Mutating an antibody Fv against acyl carrier protein

The target is acyl carrier protein from Betaproteobacteria bacterium.

Target sequence: MDTLTTVQQLIAAEAELKPEDLAPGRPLEELGVDSLSVLMVAFKIEDTFGVKMPEDRVPLRTLQDIADLVDRLVAEQSANRSSTK

Starting heavy chain (HC) and light chain (LC), each numbered sequentially: VH: DVQLQESGPSLVKPSQTLSLTCSVTGDSVTSNLWSWIRKFPGNRLEYMGYVEYDGSTKYNPSLKSRISITRDTSKNQYYLDLNSVTTEDTATYYCANQPGRYWGQGTLVTVSA VL: DIVLTQSPATLSVTPGNSVSLSCRASQSVRFALHWYQQKSHESPRLLIKAATSRASGIPSRFSGSGSGTDFTLSINSVETEDFGMYFCQQLRISPLTFGGGTKLEIK

This is the structural model for those sequences.
Amino acid sequence: MDTLTTVQQLIAAEAELKPEDLAPGRPLEELGVDSLSVLMVAFKIEDTFGVKMPEDRVPLRTLQDIADLVDRLVAEQSANRSSTK
Amino acid sequence: DVQLQESGPSLVKPSQTLSLTCSVTGDSVTSNLWSWIRKFPGNRLEYMGYVEYDGSTKYNPSLKSRISITRDTSKNQYYLDLNSVTTEDTATYYCANQPGRYWGQGTLVTVSA
Amino acid sequence: DIVLTQSPATLSVTPGNSVSLSCRASQSVRFALHWYQQKSHESPRLLIKAATSRASGIPSRFSGSGSGTDFTLSINSVETEDFGMYFCQQLRISPLTFGGGTKLEIK
Repeated sequence: MDTLTTVQQLIAAEAELKPEDLAPGRPLEELGVDSLSVLMVAFKIEDTFGVKMPEDRVPLRTLQDIADLVDRLVAEQSANRSSTK
Repeated sequence: DVQLQESGPSLVKPSQTLSLTCSVTGDSVTSNLWSWIRKFPGNRLEYMGYVEYDGSTKYNPSLKSRISITRDTSKNQYYLDLNSVTTEDTATYYCANQPGRYWGQGTLVTVSA
Repeated sequence: DIVLTQSPATLSVTPGNSVSLSCRASQSVRFALHWYQQKSHESPRLLIKAATSRASGIPSRFSGSGSGTDFTLSINSVETEDFGMYFCQQLRISPLTFGGGTKLEIK
């Protein structure tokens, strides 16, 4: 399952919405997803994808923004994680 | 490096307004979800409310008629005003961000005649 | 309001041993639960985010598990620096609420 679909399912579950109702380019607050829900999903993504999400703020507005960030972090932190310690 | 520090009076009389300041360094007061939390005697924690990126606020419904959270971008500070206090408002007050990563040191406020 | 019941209220442990702290919610909060540590004269420190995700800088001996109504914070091989208070917080249903805490103390 690709990143966008996985993130869509996580947000839909947290917000109690159908995944198909989460248009990737629309601001999440227009779709009824508040900042707390986004924050909780961002932290759940850490377990799902094995990455560390930013912890200082969560200014992510769309589903596509979140998926793009996750893809970048998977690429960057997987390479760096192999040499942790 | 983000640091938060609470400031304000340590003693407030019943029926007055409790006013606290949180000074933020290392981040902008408009770039995070900034909150107030208090810890009562006996270790009970209560989430009071927070201010969103656009300046709108979310308050604990039990405090909604008495609480105001505001911010000042020129001073990089945000504020708590709690109206009509009673002795039951005696607590240690913390400022923090919503992810819970950054906390101030806490300030004890006693409400006593 | 969602009540978070933490047990035990006090947990005595010899350093080097492992412990589990419980947090039970009065209704489901799915995964929207944080764990904090608060030592004497310090501010709360975020340990675990969203039930299972360790915060940056938190040693791997700390782990979180659970979802829905039952949550556990586990500390493998407790160190002397780990003694203090532990709180859970739910972030799913307004108003946001905290548990009553568990005191971890030396046996």

Every structure and effect described here comes from computational prediction, not from measurement.

Trial 1. With the starting design as the template, HC P99N replaces a CDR-H3 proline that rests against target Leu39. The P99N variant shows much poorer predicted binding. No reliable pose emerges, so its contacts are unknown, but a polar amide probably makes a poor partner for the leucine. The proline stays.

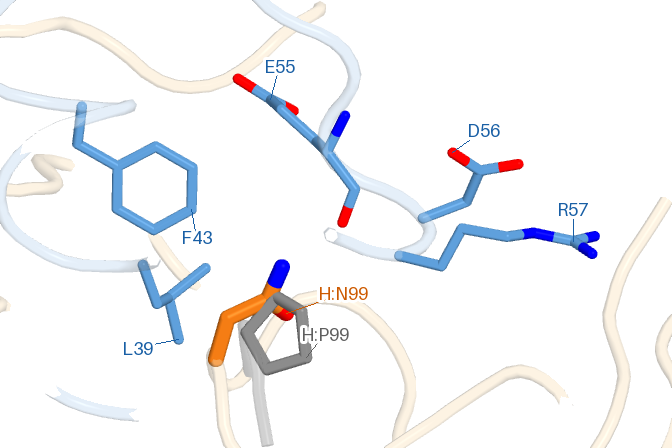
HC P99N is overlaid on the template's pose near target Leu39, Phe43 and Arg57, with the old side chain gray, the new one orange and target residues blue. The close-ups each come from a single predicted structure, whose polar contacts are dashed; the description keeps to bonds found in a majority of the models.

Trial 2. LC K49S shortens a framework lysine that lies against target Phe43 and forms salt bridges with target Glu46 and Glu55. When placed in the template, K49S unfavorably shifts predicted binding. The variant cannot be positioned with confidence. Serine likely lacks the reach and charge to serve this acidic patch, and the template keeps its lysine.

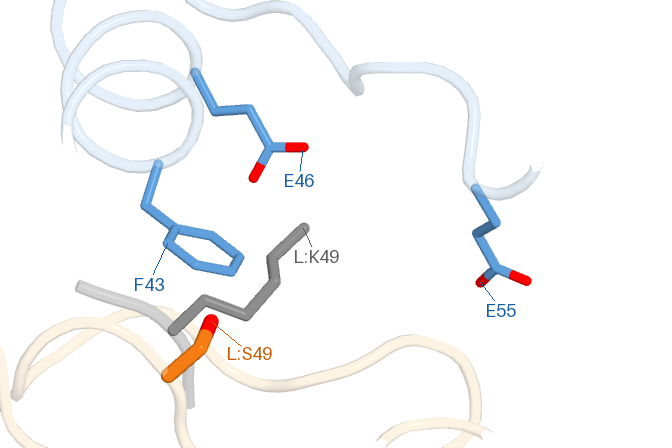
LC K49S is shown with target Phe43, Glu46 and Glu55.

Trial 3. HC D27Y puts an aromatic ring in place of a CDR-H1 aspartate that forms a salt bridge with target Arg57. Given D27Y, the variant is expected to fall short of the template in binding. Its pose is uncertain, though loss of the charge pair is a plausible cause. The mutation is dropped.

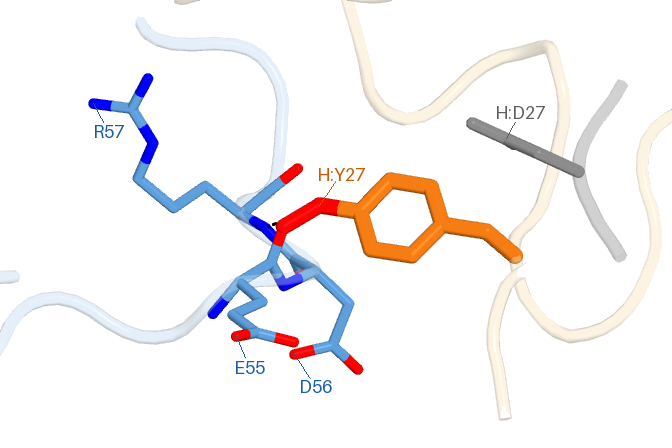
HC D27Y is shown with target Glu55, Asp56 and Arg57.

Trial 4. HC P99V exchanges the proline beside target Leu39 for a small, branched side chain. From the prediction, it seems that the P99V variant binds more strongly than the template. HC Val99 touches target Leu39 and also Arg57. Elsewhere, LC Phe31 trades target Glu14 for Phe43, LC His34 leaves target Met40, LC Arg92 loses its salt bridge to target Glu16, and LC Arg30 approaches the like-charged target Lys44. Better nonpolar packing may outweigh these costs. This variant becomes the template.

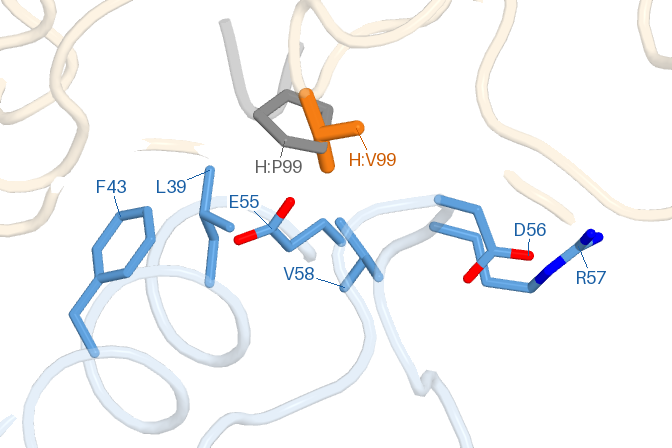
HC P99V is shown with target Leu39, Phe43, Asp56 and Arg57.

Trial 5. LC A50L enlarges a CDR-L2 alanine that touches target Phe43. For A50L, predicted binding remains about unchanged relative to the template. The leucine still meets target Phe43, and LC Leu91 picks up a contact with target Leu39. There appears to be room for the extra bulk but little reward, so alanine is retained.

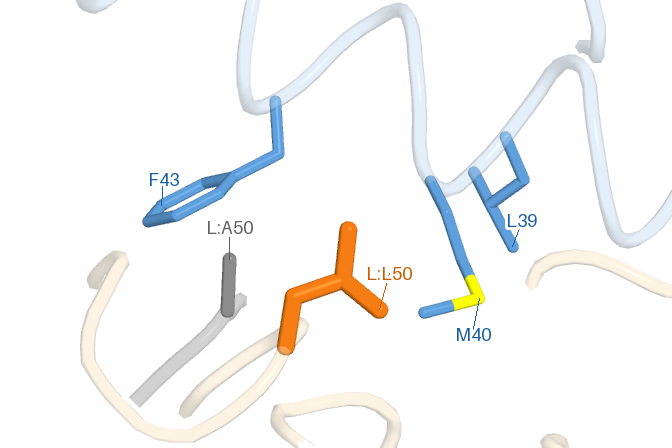
LC A50L is shown with target Leu39, Met40 and Phe43.

Trial 6. LC A32V and LC K49H are made together. The CDR-L1 alanine sits against target Met40, while the lysine contacts target Phe43, pairs with Glu46 and Glu55, and lies near the target's like-charged Lys52. The double variant shows far poorer computed binding and is discarded. It has no dependable pose. Valine may crowd the methionine, and histidine may forfeit the salt bridges, but their effects cannot be separated.

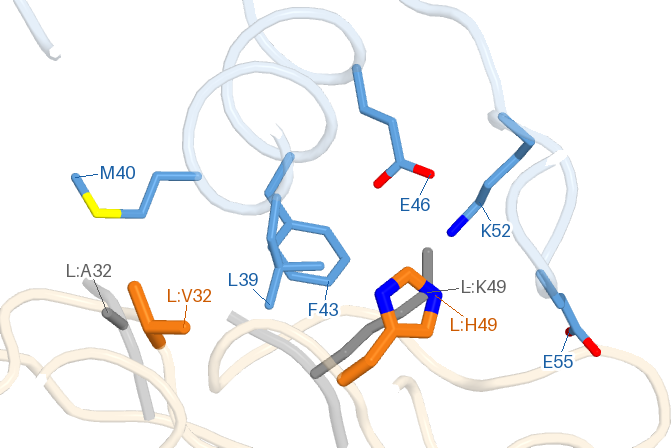
LC A32V and LC K49H are shown with target Met40, Phe43, Glu46 and Glu55.

Trial 7. HC Q98N shortens a CDR-H3 glutamine that only grazes target Ser35, Leu36, Leu39 and Val58, and LC T52N replaces a CDR-L2 threonine with no consistent target contact in the template. Placed in the template, the pair shifts modelled binding sharply for the worse. No clear pose results, and the faint earlier contacts do not explain so large a loss. Neither mutation is kept.

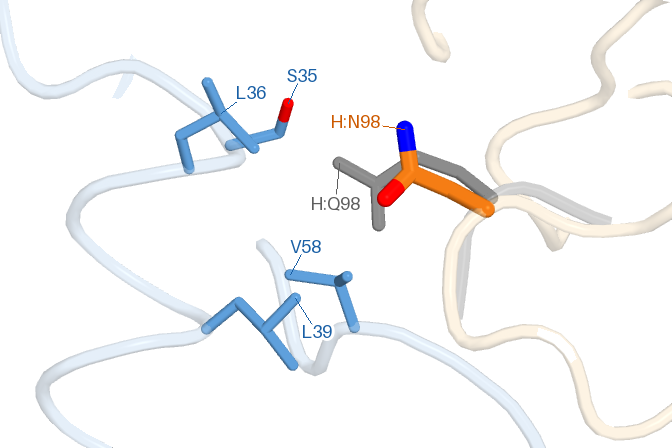
HC Q98N is overlaid on the template's pose near target Ser35, Leu36, Leu39 and Val58.

Trial 8. LC S53V alters a CDR-L2 serine that lightly brushes target Glu46 and Lys52. Given S53V, the variant is expected to fall far short of the template in binding. Its placement is unresolved, but a branched, nonpolar group may be ill suited to these charged neighbors. The template is unchanged.

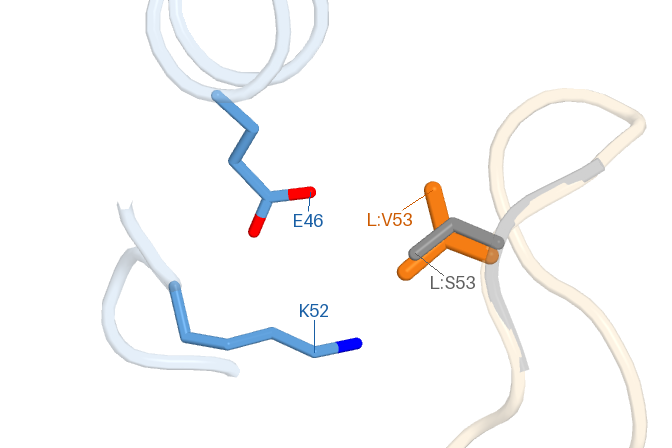
LC S53V is overlaid on the template's pose near target Glu46 and Lys52.

Trial 9. LC S53R gives the same position, at the edge of target Glu46 and Lys52, a long, positive side chain. The S53R variant seems, as modelled, to bind more strongly than the template. The arginine forms salt bridges with target Glu46 and Asp47, lies against target Phe43 and hydrogen-bonds to that residue's backbone. Length and charge probably let it engage acidic groups in a way that serine and valine cannot. S53R joins HC P99V in the template.

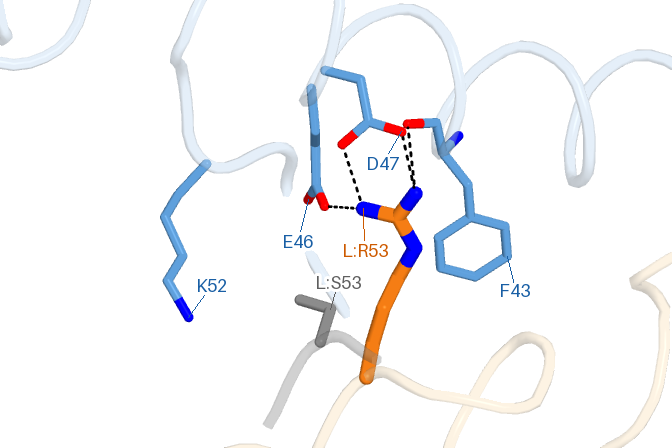
LC S53R is shown with target Phe43, Glu46, Asp47 and Lys52.

Trial 10. HC D27N and HC S31G change two CDR-H1 residues that hold target Arg57, the aspartate by a salt bridge and the serine by a hydrogen bond from its backbone. For this pair, predicted binding deteriorates greatly relative to the template. No trustworthy pose is found. Removing the negative charge may hurt, as suspected in trial 3, and glycine may also loosen the loop. Both mutations are set aside.

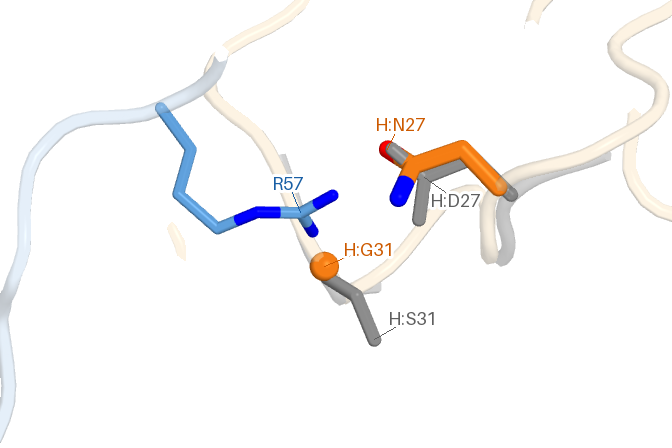
HC D27N and HC S31G are overlaid on the template's pose near target Arg57.

Trial 11. HC E52D shortens a CDR-H2 glutamate that hydrogen-bonds to target Ser35, while LC R53T replaces the arginine engaging target Phe43, Glu46 and Asp47. This variant shows much poorer predicted binding, with no settled pose. Threonine cannot supply the salt bridges, and aspartate may not reach the serine, so either mutation or both could be responsible. The template stands.

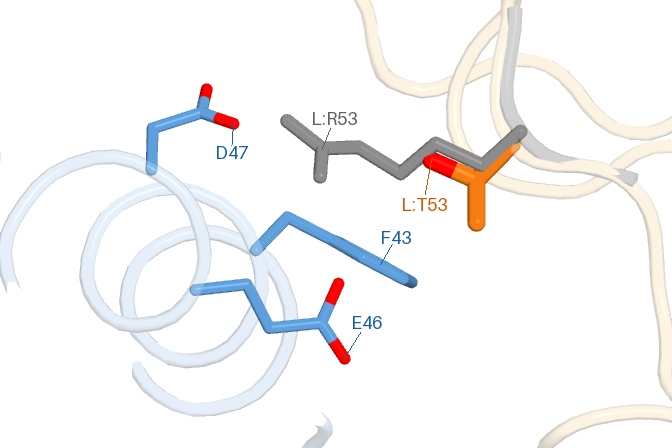
LC R53T is overlaid on the template's pose near target Phe43, Glu46 and Asp47.

Trial 12. HC V99H replaces the valine now nestled against target Leu39, Asp56 and Arg57. In the template, V99H causes a large unfavorable shift in computed binding. Its contacts cannot be read reliably. Together with the asparagine result, this suggests that the site prefers compact, nonpolar side chains to polar ones. Valine stays.

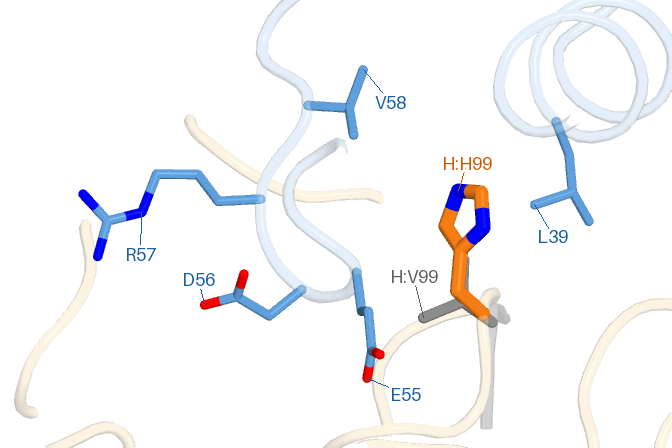
HC V99H is shown with target Leu39, Asp56, Arg57 and Val58.

Trial 13. LC L96R swaps a CDR-L3 leucine, in contact with target Leu36, for arginine. Given L96R, the variant is expected to bind far less well than the template. The arginine only skims target Leu36, which suggests that a useful hydrophobic contact has been traded for a charge with no partner. Leucine is retained.

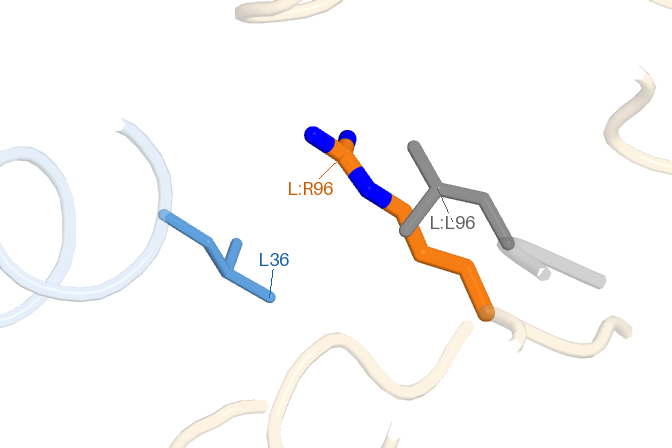
LC L96R is shown with target Leu36.

Trial 14. HC Y50W enlarges a CDR-H2 tyrosine in marginal contact with target Ser35 and Leu36, and HC R101L replaces a CDR-H3 arginine lying against target Asp56. It seems from the prediction that this variant binds more strongly than the template. HC Trp50 packs against target Leu36, HC Leu101 meets target Glu55 and Asp56, and HC Tyr102 gains a hydrogen bond to target Asp56. The larger ring may cover the target leucine better while CDR-H3 settles closer, but neither mutation can be credited alone. Both enter the template.

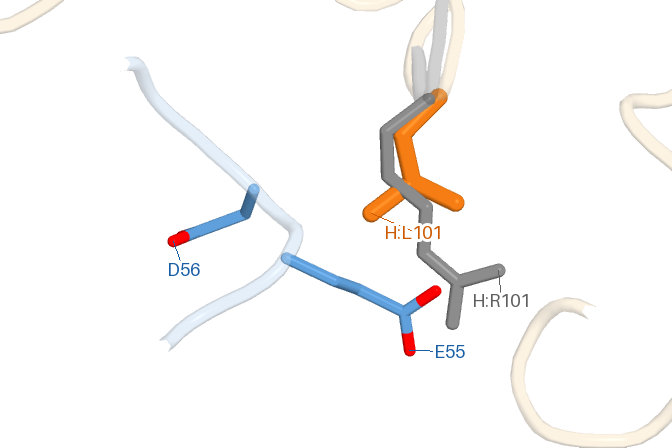
HC R101L is shown with target Glu55 and Asp56.

Trial 15. HC Y53N replaces a CDR-H2 tyrosine that hydrogen-bonds to the backbone of target Val58 and leans on target Arg61. For Y53N, modelled binding stays about level with the template. The asparagine gives up both contacts and scarcely reaches target Leu60. The contacts do not explain this tolerance, and they may contribute less than their appearance suggests. The template keeps tyrosine.

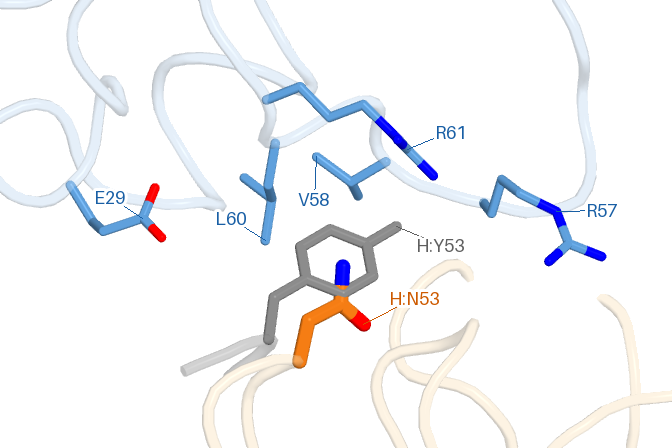
HC Y53N is shown with target Val58, Leu60 and Arg61.

The best design carries HC Y50W, HC P99V, HC R101L and LC S53R. It has a confidently modelled interface and is predicted to bind far better than the starting design.

Final sequence: VH: DVQLQESGPSLVKPSQTLSLTCSVTGDSVTSNLWSWIRKFPGNRLEYMGWVEYDGSTKYNPSLKSRISITRDTSKNQYYLDLNSVTTEDTATYYCANQVGLYWGQGTLVTVSA VL: DIVLTQSPATLSVTPGNSVSLSCRASQSVRFALHWYQQKSHESPRLLIKAATRRASGIPSRFSGSGSGTDFTLSINSVETEDFGMYFCQQLRISPLTFGGGTKLEIK

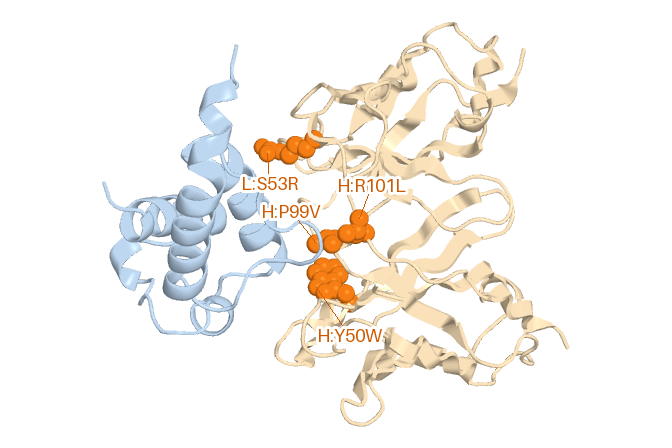
The final complex is shown with the target pale blue, the binder pale orange and the side chains that differ from the start as orange spheres.

Against this target, the predictions favor nonpolar cover for the helical surface formed by its Leu36, Leu39, Met40 and Phe43. That means a compact valine at HC 99, leucine at LC 96, and LC Phe31 and Ala32 against the methionine. Alanine suffices at LC 50, while HC Trp50 and Leu101 are supported as a pair.

Around that surface, the predictions favor complementary charges: long, positive side chains at LC 49 and LC 53 for target Glu55, Glu46 and Asp47, and aspartate at HC 27 for target Arg57. They argue against polar residues at HC 99, arginine at LC 96, valine at LC 53 and removal of those charged partners.